# Nanobody edits against a Mesorhizobium DnaA C-terminal domain-containing protein

The target was the chromosomal replication initiator DnaA C-terminal domain-containing protein from Mesorhizobium.

Target sequence: MKRVAEKSRPKRVATTLHAMIKQRGIPEWVRQIVRETCIEYGVPMVRVLGACRRAEVCLARYAAIYRVKHIRRRASAKKIGEWFGRDHTSVFFALARHAEITGRPSLTRYALVSCANPKRRPKPRKIR

Starting nanobody, numbered sequentially along the chain: QVQLQESGGGLVQAGSSLRLACAATGSSFKFNYMGWYRQAPGKQRGMVAIITRKGLPFYADSVKGRFTISRDNAKNTVYLQMNSLKPEDTATYYCHAINYGDRGPTFPSDAYWGQGTQVTVSS

Computed backbone of the complex, before any changes:
Amino acid sequence: MKRVAEKSRPKRVATTLHAMIKQRGIPEWVRQIVRETCIEYGVPMVRVLGACRRAEVCLARYAAIYRVKHIRRRASAKKIGEWFGRDHTSVFFALARHAEITGRPSLTRYALVSCANPKRRPKPRKIR
Amino acid sequence: QVQLQESGGGLVQAGSSLRLACAATGSSFKFNYMGWYRQAPGKQRGMVAIITRKGLPFYADSVKGRFTISRDNAKNTVYLQMNSLKPEDTATYYCHAINYGDRGPTFPSDAYWGQGTQVTVSS
Repeated sequence: MKRVAEKSRPKRVATTLHAMIKQRGIPEWVRQIVRETCIEYGVPMVRVLGACRRAEVCLARYAAIYRVKHIRRRASAKKIGEWFGRDHTSVFFALARHAEITGRPSLTRYALVSCANPKRRPKPRKIR
Repeated sequence: QVQLQESGGGLVQAGSSLRLACAATGSSFKFNYMGWYRQAPGKQRGMVAIITRKGLPFYADSVKGRFTISRDNAKNTVYLQMNSLKPEDTATYYCHAINYGDRGPTFPSDAYWGQGTQVTVSS
């Protein structure tokens, strides 16, 4: 009698830093920015490029995204999102949040808008 | 020339409190972030708490409700009030500070680490 083994989608594919960089086509100059930011924040690069939601990792990710946009202003939020494994709305959030927290200039026309649910974080909205 | 000097560590029993302080010397600028990381033997260094120039705090989940971070910008000093200490809080605690300056994000940031202060919590 076979042991019941569930065939499901791979849910635990180990995603290495190298595999993420290769799959997303992350340019060397972006990788360098992420590396330097990770050293500054004391966090692993694989977590910044991954899905980790720890506060210090998120802060590092926001800083890295901001630096990338600052260097390449014409890079779209969608393209930056592809490098960081995020959608464009998450990129706008990161840019606005980092600017707000650090007092640095806004790099987009989007600003954080509080939502009605106090448990949800602010959402980026286009401003004039 | 910037130095971060930690103080306030020690050996205490579980349930006790400690207050860490870290003063930054050799710098006239206010850091964008100041905070505390800790490292126990055999573990990676992890964030405990970070506070922004404007006083907005961020905490690791394991310390929320027990630890309070604060800063005094006039003295370039950050504090960590650690209440209800547990043996799991035993670690070397490192002060950390980051300044981005006005030079843009392609320059190395001014990130600084203290030498660490030991906190040991006995059961």

All structures and outcomes here were computed predictions, not laboratory measurements.

## Pro105Asp

Pro105, in the binder's CDR3, lay against target Arg67 and His70. Introducing Asp gave looser predicted binding than the template, the best design so far. The mutant could not be placed reliably. Although acid might seem to suit this basic patch, proline's rigidity and nonpolar ring probably mattered more.

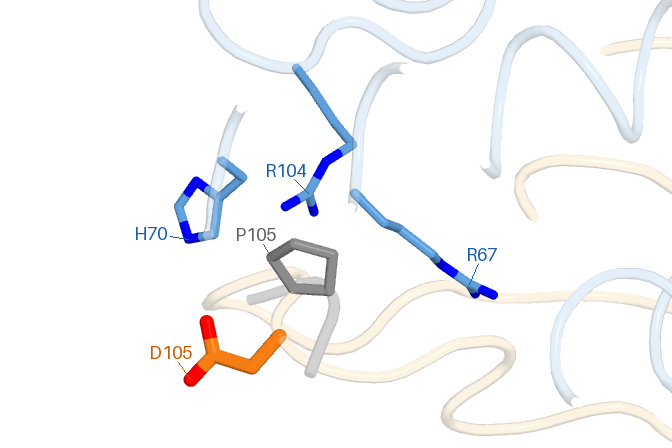
Pro105Asp overlaid on the template's pose, with the old side chain gray, the new one orange and target Arg67, His70 and Arg104 blue. These views use one predicted model apiece and draw its polar contacts as dashes; a bond that most other predictions lack is treated as absent in the text.

## Phe58Leu+Thr106Trp

Binder Phe58, in CDR2, rested on target Leu59, while Thr106, in CDR3, had no stable contact. The mutant's affinity was estimated to be lower than the template's. Its pose was uncertain, and either the lost phenyl ring or the added bulk could have been responsible.

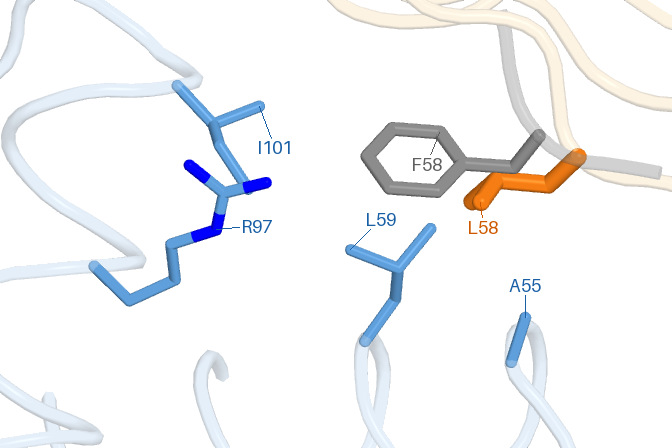
Phe58Leu near target Ala55, Leu59 and Ile101.

## Phe58Ile+Tyr100Asn

These edits replaced Phe58, the partner of target Leu59, and CDR3 Tyr100, which hydrogen-bonded to target Tyr41 and lay against Tyr41, Arg67, His98, Thr102 and Arg104. Predicted affinity declined, and no dependable pose emerged. Asn was probably too short to fill the tyrosine's site, but Ile58 may also have contributed.

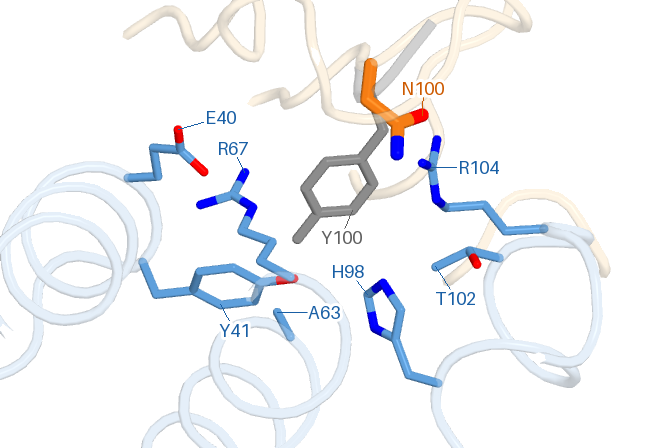
Tyr100Asn overlaid on the template's pose, near target Tyr41, Arg67, His98, Thr102 and Arg104.

## Tyr33Lys+Phe58Tyr

Binder Tyr33, in CDR1, contacted target Tyr41, Ile101 and Thr102, and Phe58 contacted target Leu59. The mutant was predicted to perform on par with the template and was not retained. Lys33 formed a salt bridge with target Glu40, Tyr58 touched Leu59 and Ile101, and binder Met47 reached Leu59. These gains may have offset the loss of Tyr33's packing and of binder Tyr100's hydrogen bond to target Tyr41.

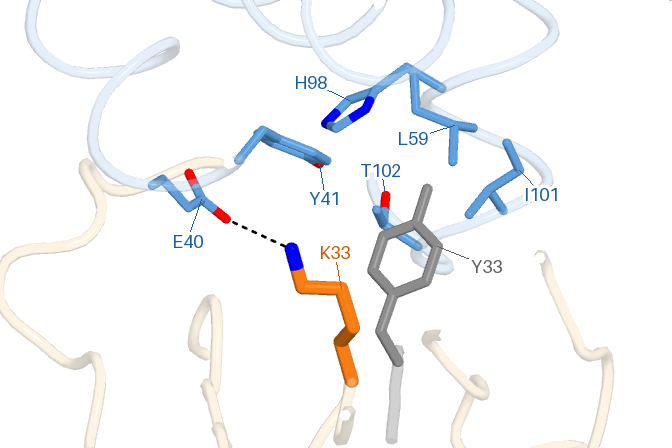
Tyr33Lys near target Glu40, Tyr41, Ile101 and Thr102.

## Gly104Ala+Ser109Glu

In the binder's CDR3, Gly104 grazed target His70 and Arg104, and Ser109 grazed target Glu40 and Arg67. Compared with the template, modelled binding was weaker and the pose unresolved. Glu109 may have been repelled by target Glu40, or Ala104 may have disturbed the loop.

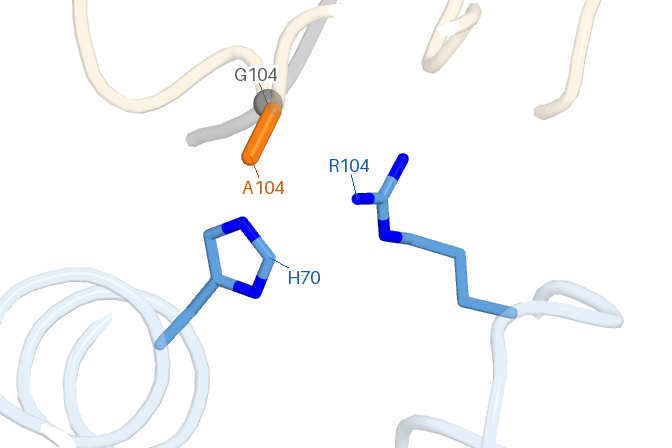
Gly104Ala near target His70 and Arg104.

## Ile98Lys

Binder Ile98, in CDR3, sat against target Tyr41. With Lys there, predicted binding went down, and no reliable placement was found. A flexible, charged side chain was probably a poor substitute for a branched hydrocarbon against the aromatic ring, even with target Glu40 nearby.

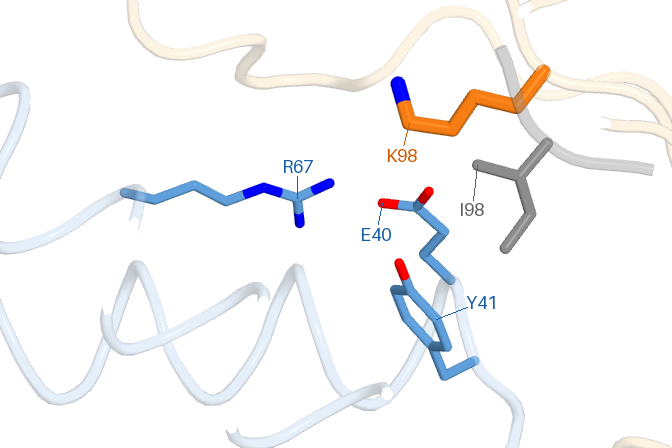
Ile98Lys near target Glu40, Tyr41 and Arg67.

## Phe58Asp

This edit alone replaced the binder ring that covered target Leu59. Introducing Asp loosened predicted binding and left the pose uncertain. A short, charged group probably could not shield the leucine and would have been costly to bury there.

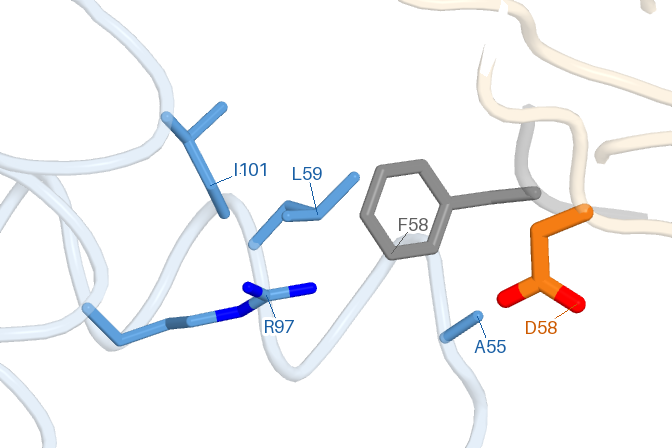
Phe58Asp near target Ala55, Leu59, Arg97 and Ile101.

## Phe58Trp+Pro105Leu

Binder Phe58 contacted target Leu59, and binder Pro105 contacted target Arg67 and His70. The mutant's estimated affinity was lower than the template's, with no trustworthy pose. Both positions stayed hydrophobic, suggesting that shape or loop rigidity also mattered, although the edits could not be separated.

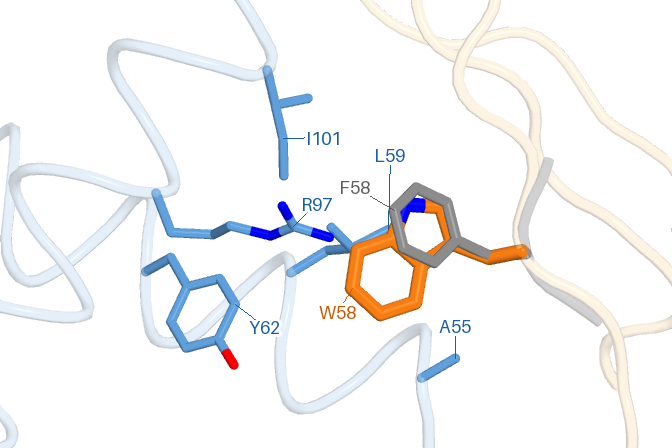
Phe58Trp near target Leu59, Tyr62 and Ile101.

## Tyr33Val

Binder Tyr33 spanned target Tyr41, Ile101 and Thr102. With Val, predicted affinity held steady, and the template was unchanged. Val33 only brushed Tyr41, suggesting that the large ring had added little despite its contacts.

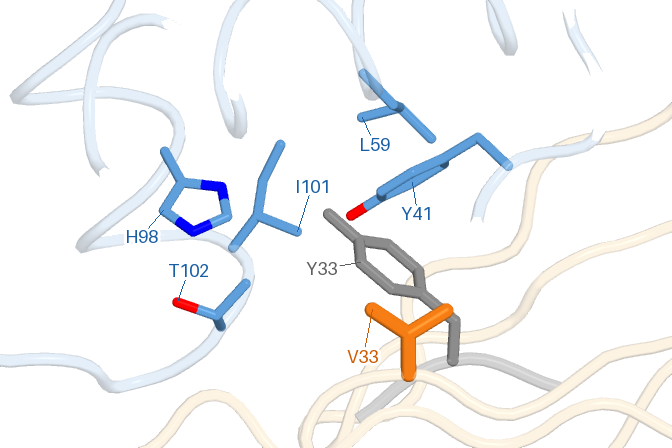
Tyr33Val near target Tyr41, Ile101 and Thr102.

## Tyr33Leu

The same binder tyrosine, lying against target Tyr41, Ile101 and Thr102, was changed to Leu. This mutant was predicted to perform better and became the template. Leu33 nestled against Tyr41 alone. It probably reached that ring better than the shorter Val, while fitting more easily than Tyr.

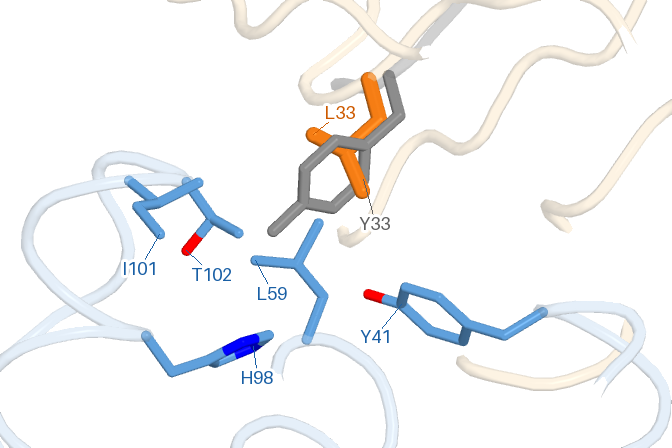
Tyr33Leu near target Tyr41, Ile101 and Thr102.

## Ser109Gly

Binder Ser109 had no persistent target contact in the Leu33 template. Compared with that template, the Gly mutant's modelled binding was stronger, and the edit was carried forward. The Gly109 backbone hydrogen-bonded to target Glu40. Binder Pro105 and Phe107 gained backbone hydrogen bonds to target Arg104, and binder Thr106 met target His70. Glycine's backbone freedom probably let CDR3 settle more closely.

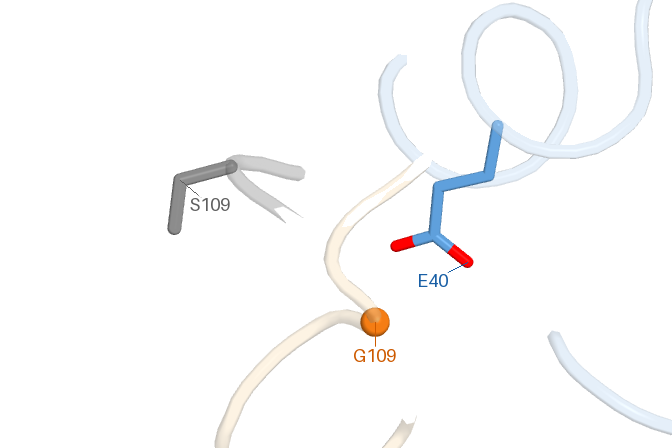
Ser109Gly near target Glu40, with the old binder overlaid on the new pose.

## Pro105Ser

Binder Pro105 now rested on target Tyr66 and His70, with its backbone bonded to target Arg104. With Ser, predicted binding went down. Ser105 held no stable contact, and the pose shifted. Binder Leu33 moved from target Tyr41 to Thr102, and binder Tyr37 and His96 lost their hydrogen bonds to the backbones of target Tyr41 and Glu40, respectively. The proline therefore seemed to help position the whole nanobody.

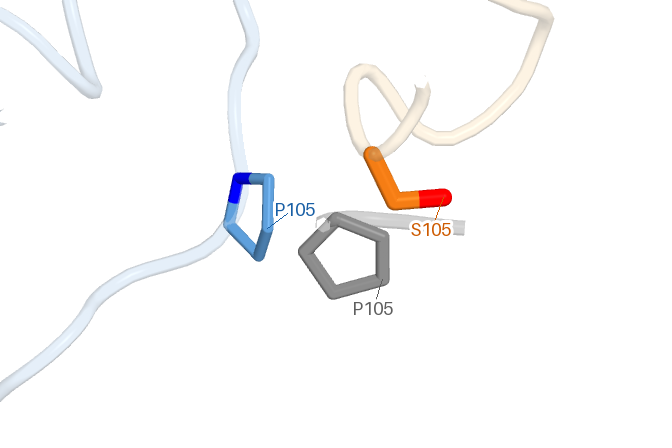
Pro105Ser near the target's own Pro105, with the old binder overlaid on the new pose.

## Phe107Ser

Binder Phe107, in CDR3, engaged target Arg104 through a backbone hydrogen bond. Introducing Ser left predicted binding steady, and the template stayed. Ser107 kept the bond, which probably explained why the ring was dispensable. Binder Tyr37 gained packing with target Tyr41, while binder Thr52 lost contact with target Ile101.

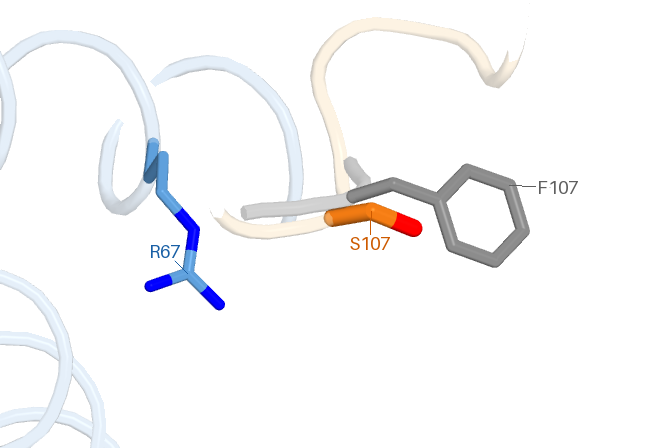
Phe107Ser near target Arg67.

## Pro105Tyr

Tyr replaced the binder proline that touched target Tyr66 and His70 and hydrogen-bonded to Arg104. Estimated affinity was far lower than the template's. Tyr105 lay against His70 and Arg104, and binder Tyr37 gained packing with target Tyr41, but the backbone bonds from binder positions 105 and 107 to Arg104 disappeared. As with the other replacements, proline's compact, constrained shape was probably missed.

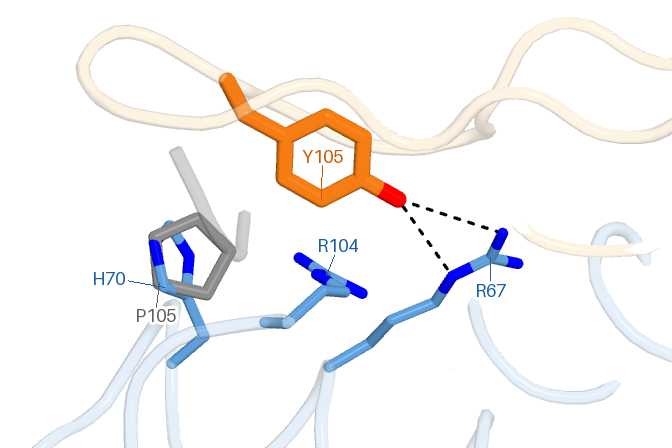
Pro105Tyr near target Arg67, His70 and Arg104, with the old binder overlaid on the new pose.

## Ile98Ala

Binder Ile98, in contact with target Tyr41, was shortened to Ala. Predicted affinity declined sharply. Ala98 made no lasting contact, and the nanobody adopted a different pose. Together with the Lys mutant, this suggested that the site needed nonpolar bulk.

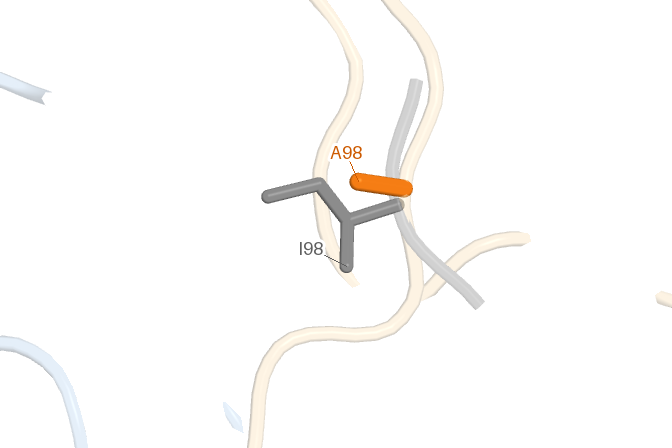
Ile98Ala, with the old binder overlaid on the new pose and no target residue close enough to draw.

## Leu33Arg+Pro108Val

Binder Leu33 lay against target Tyr41, and CDR3 Pro108 against target Arg67. The mutant was predicted to perform far worse than the template and could not be positioned reliably. Lost Leu33 packing or a less constrained CDR3 could have been responsible. Positive charge alone was a doubtful explanation, because Lys33 had been tolerated alongside Tyr58.

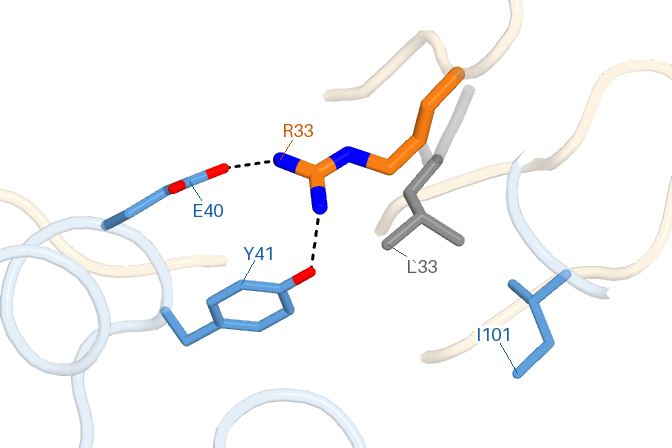
Leu33Arg near target Glu40, Tyr41 and Ile101.

## Ser28Asp+Gly104Pro

Binder Ser28, in CDR1, had no stable contact, and Gly104 only skimmed target Arg104. Compared with the template, modelled binding was far stronger, and both edits were kept. Neither new residue held a contact, but CDR3 rearranged. Binder Pro105 gained a backbone hydrogen bond to target Arg67 and packing with Arg104, and binder Pro108 reached target Glu36. The backbone bonds from binder Pro105 and Phe107 to Arg104 were lost, as was binder Thr106's contact with target His70. Pro104 may have stiffened the loop favorably, and Asp28 may have complemented the target's net positive charge, but neither edit was tested alone.

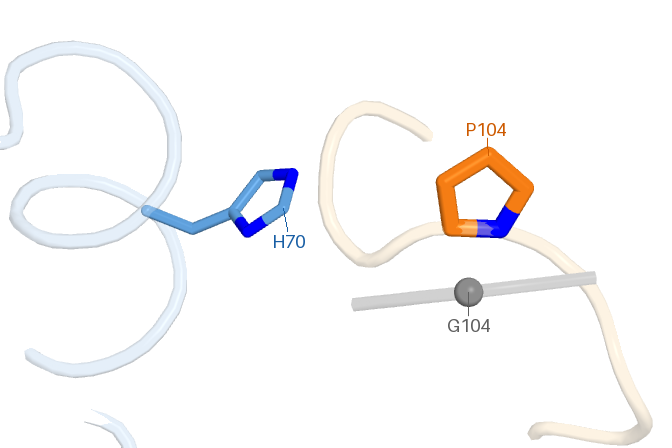
Gly104Pro near target His70.

## The resulting design and the target's preferences

The best design, Ser28Asp+Tyr33Leu+Gly104Pro+Ser109Gly, had a confidently modelled interface and was predicted to bind far better than the starting nanobody.

Final sequence: QVQLQESGGGLVQAGSSLRLACAATGSDFKFNLMGWYRQAPGKQRGMVAIITRKGLPFYADSVKGRFTISRDNAKNTVYLQMNSLKPEDTATYYCHAINYGDRPPTFPGDAYWGQGTQVTVSS

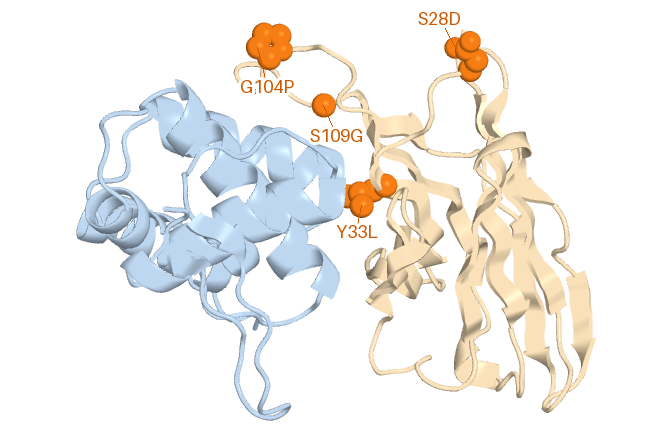
The final complex, with the target pale blue, the binder pale orange and side chains differing from the start as orange spheres.

The predictions favored nonpolar packing around target Tyr41, supplied by binder Leu33 and Ile98, with Tyr100 hydrogen-bonding to Tyr41 and lying against target His98, Thr102 and Arg104. Binder Asn32, Tyr37 and His96 added hydrogen bonds to the target backbone at Thr102, Tyr41 and Glu40, respectively, although they were never varied. At target Leu59, a phenyl-sized ring at binder position 58 appeared to fit, with Tyr tolerated in a paired edit.

In CDR3, the predictions favored backbone shape: Pro105 against target Tyr66, Arg67, His70 and Arg104, Gly109 beside target Glu40, and Pro104 in combination with CDR1 Asp28. Binder position 107 did not appear to need its ring. The predictions disfavored replacing Pro105, shrinking or charging position 98, and placing an acid at position 58. Losing Tyr100 or Pro108 also looked unfavorable, though only in paired edits.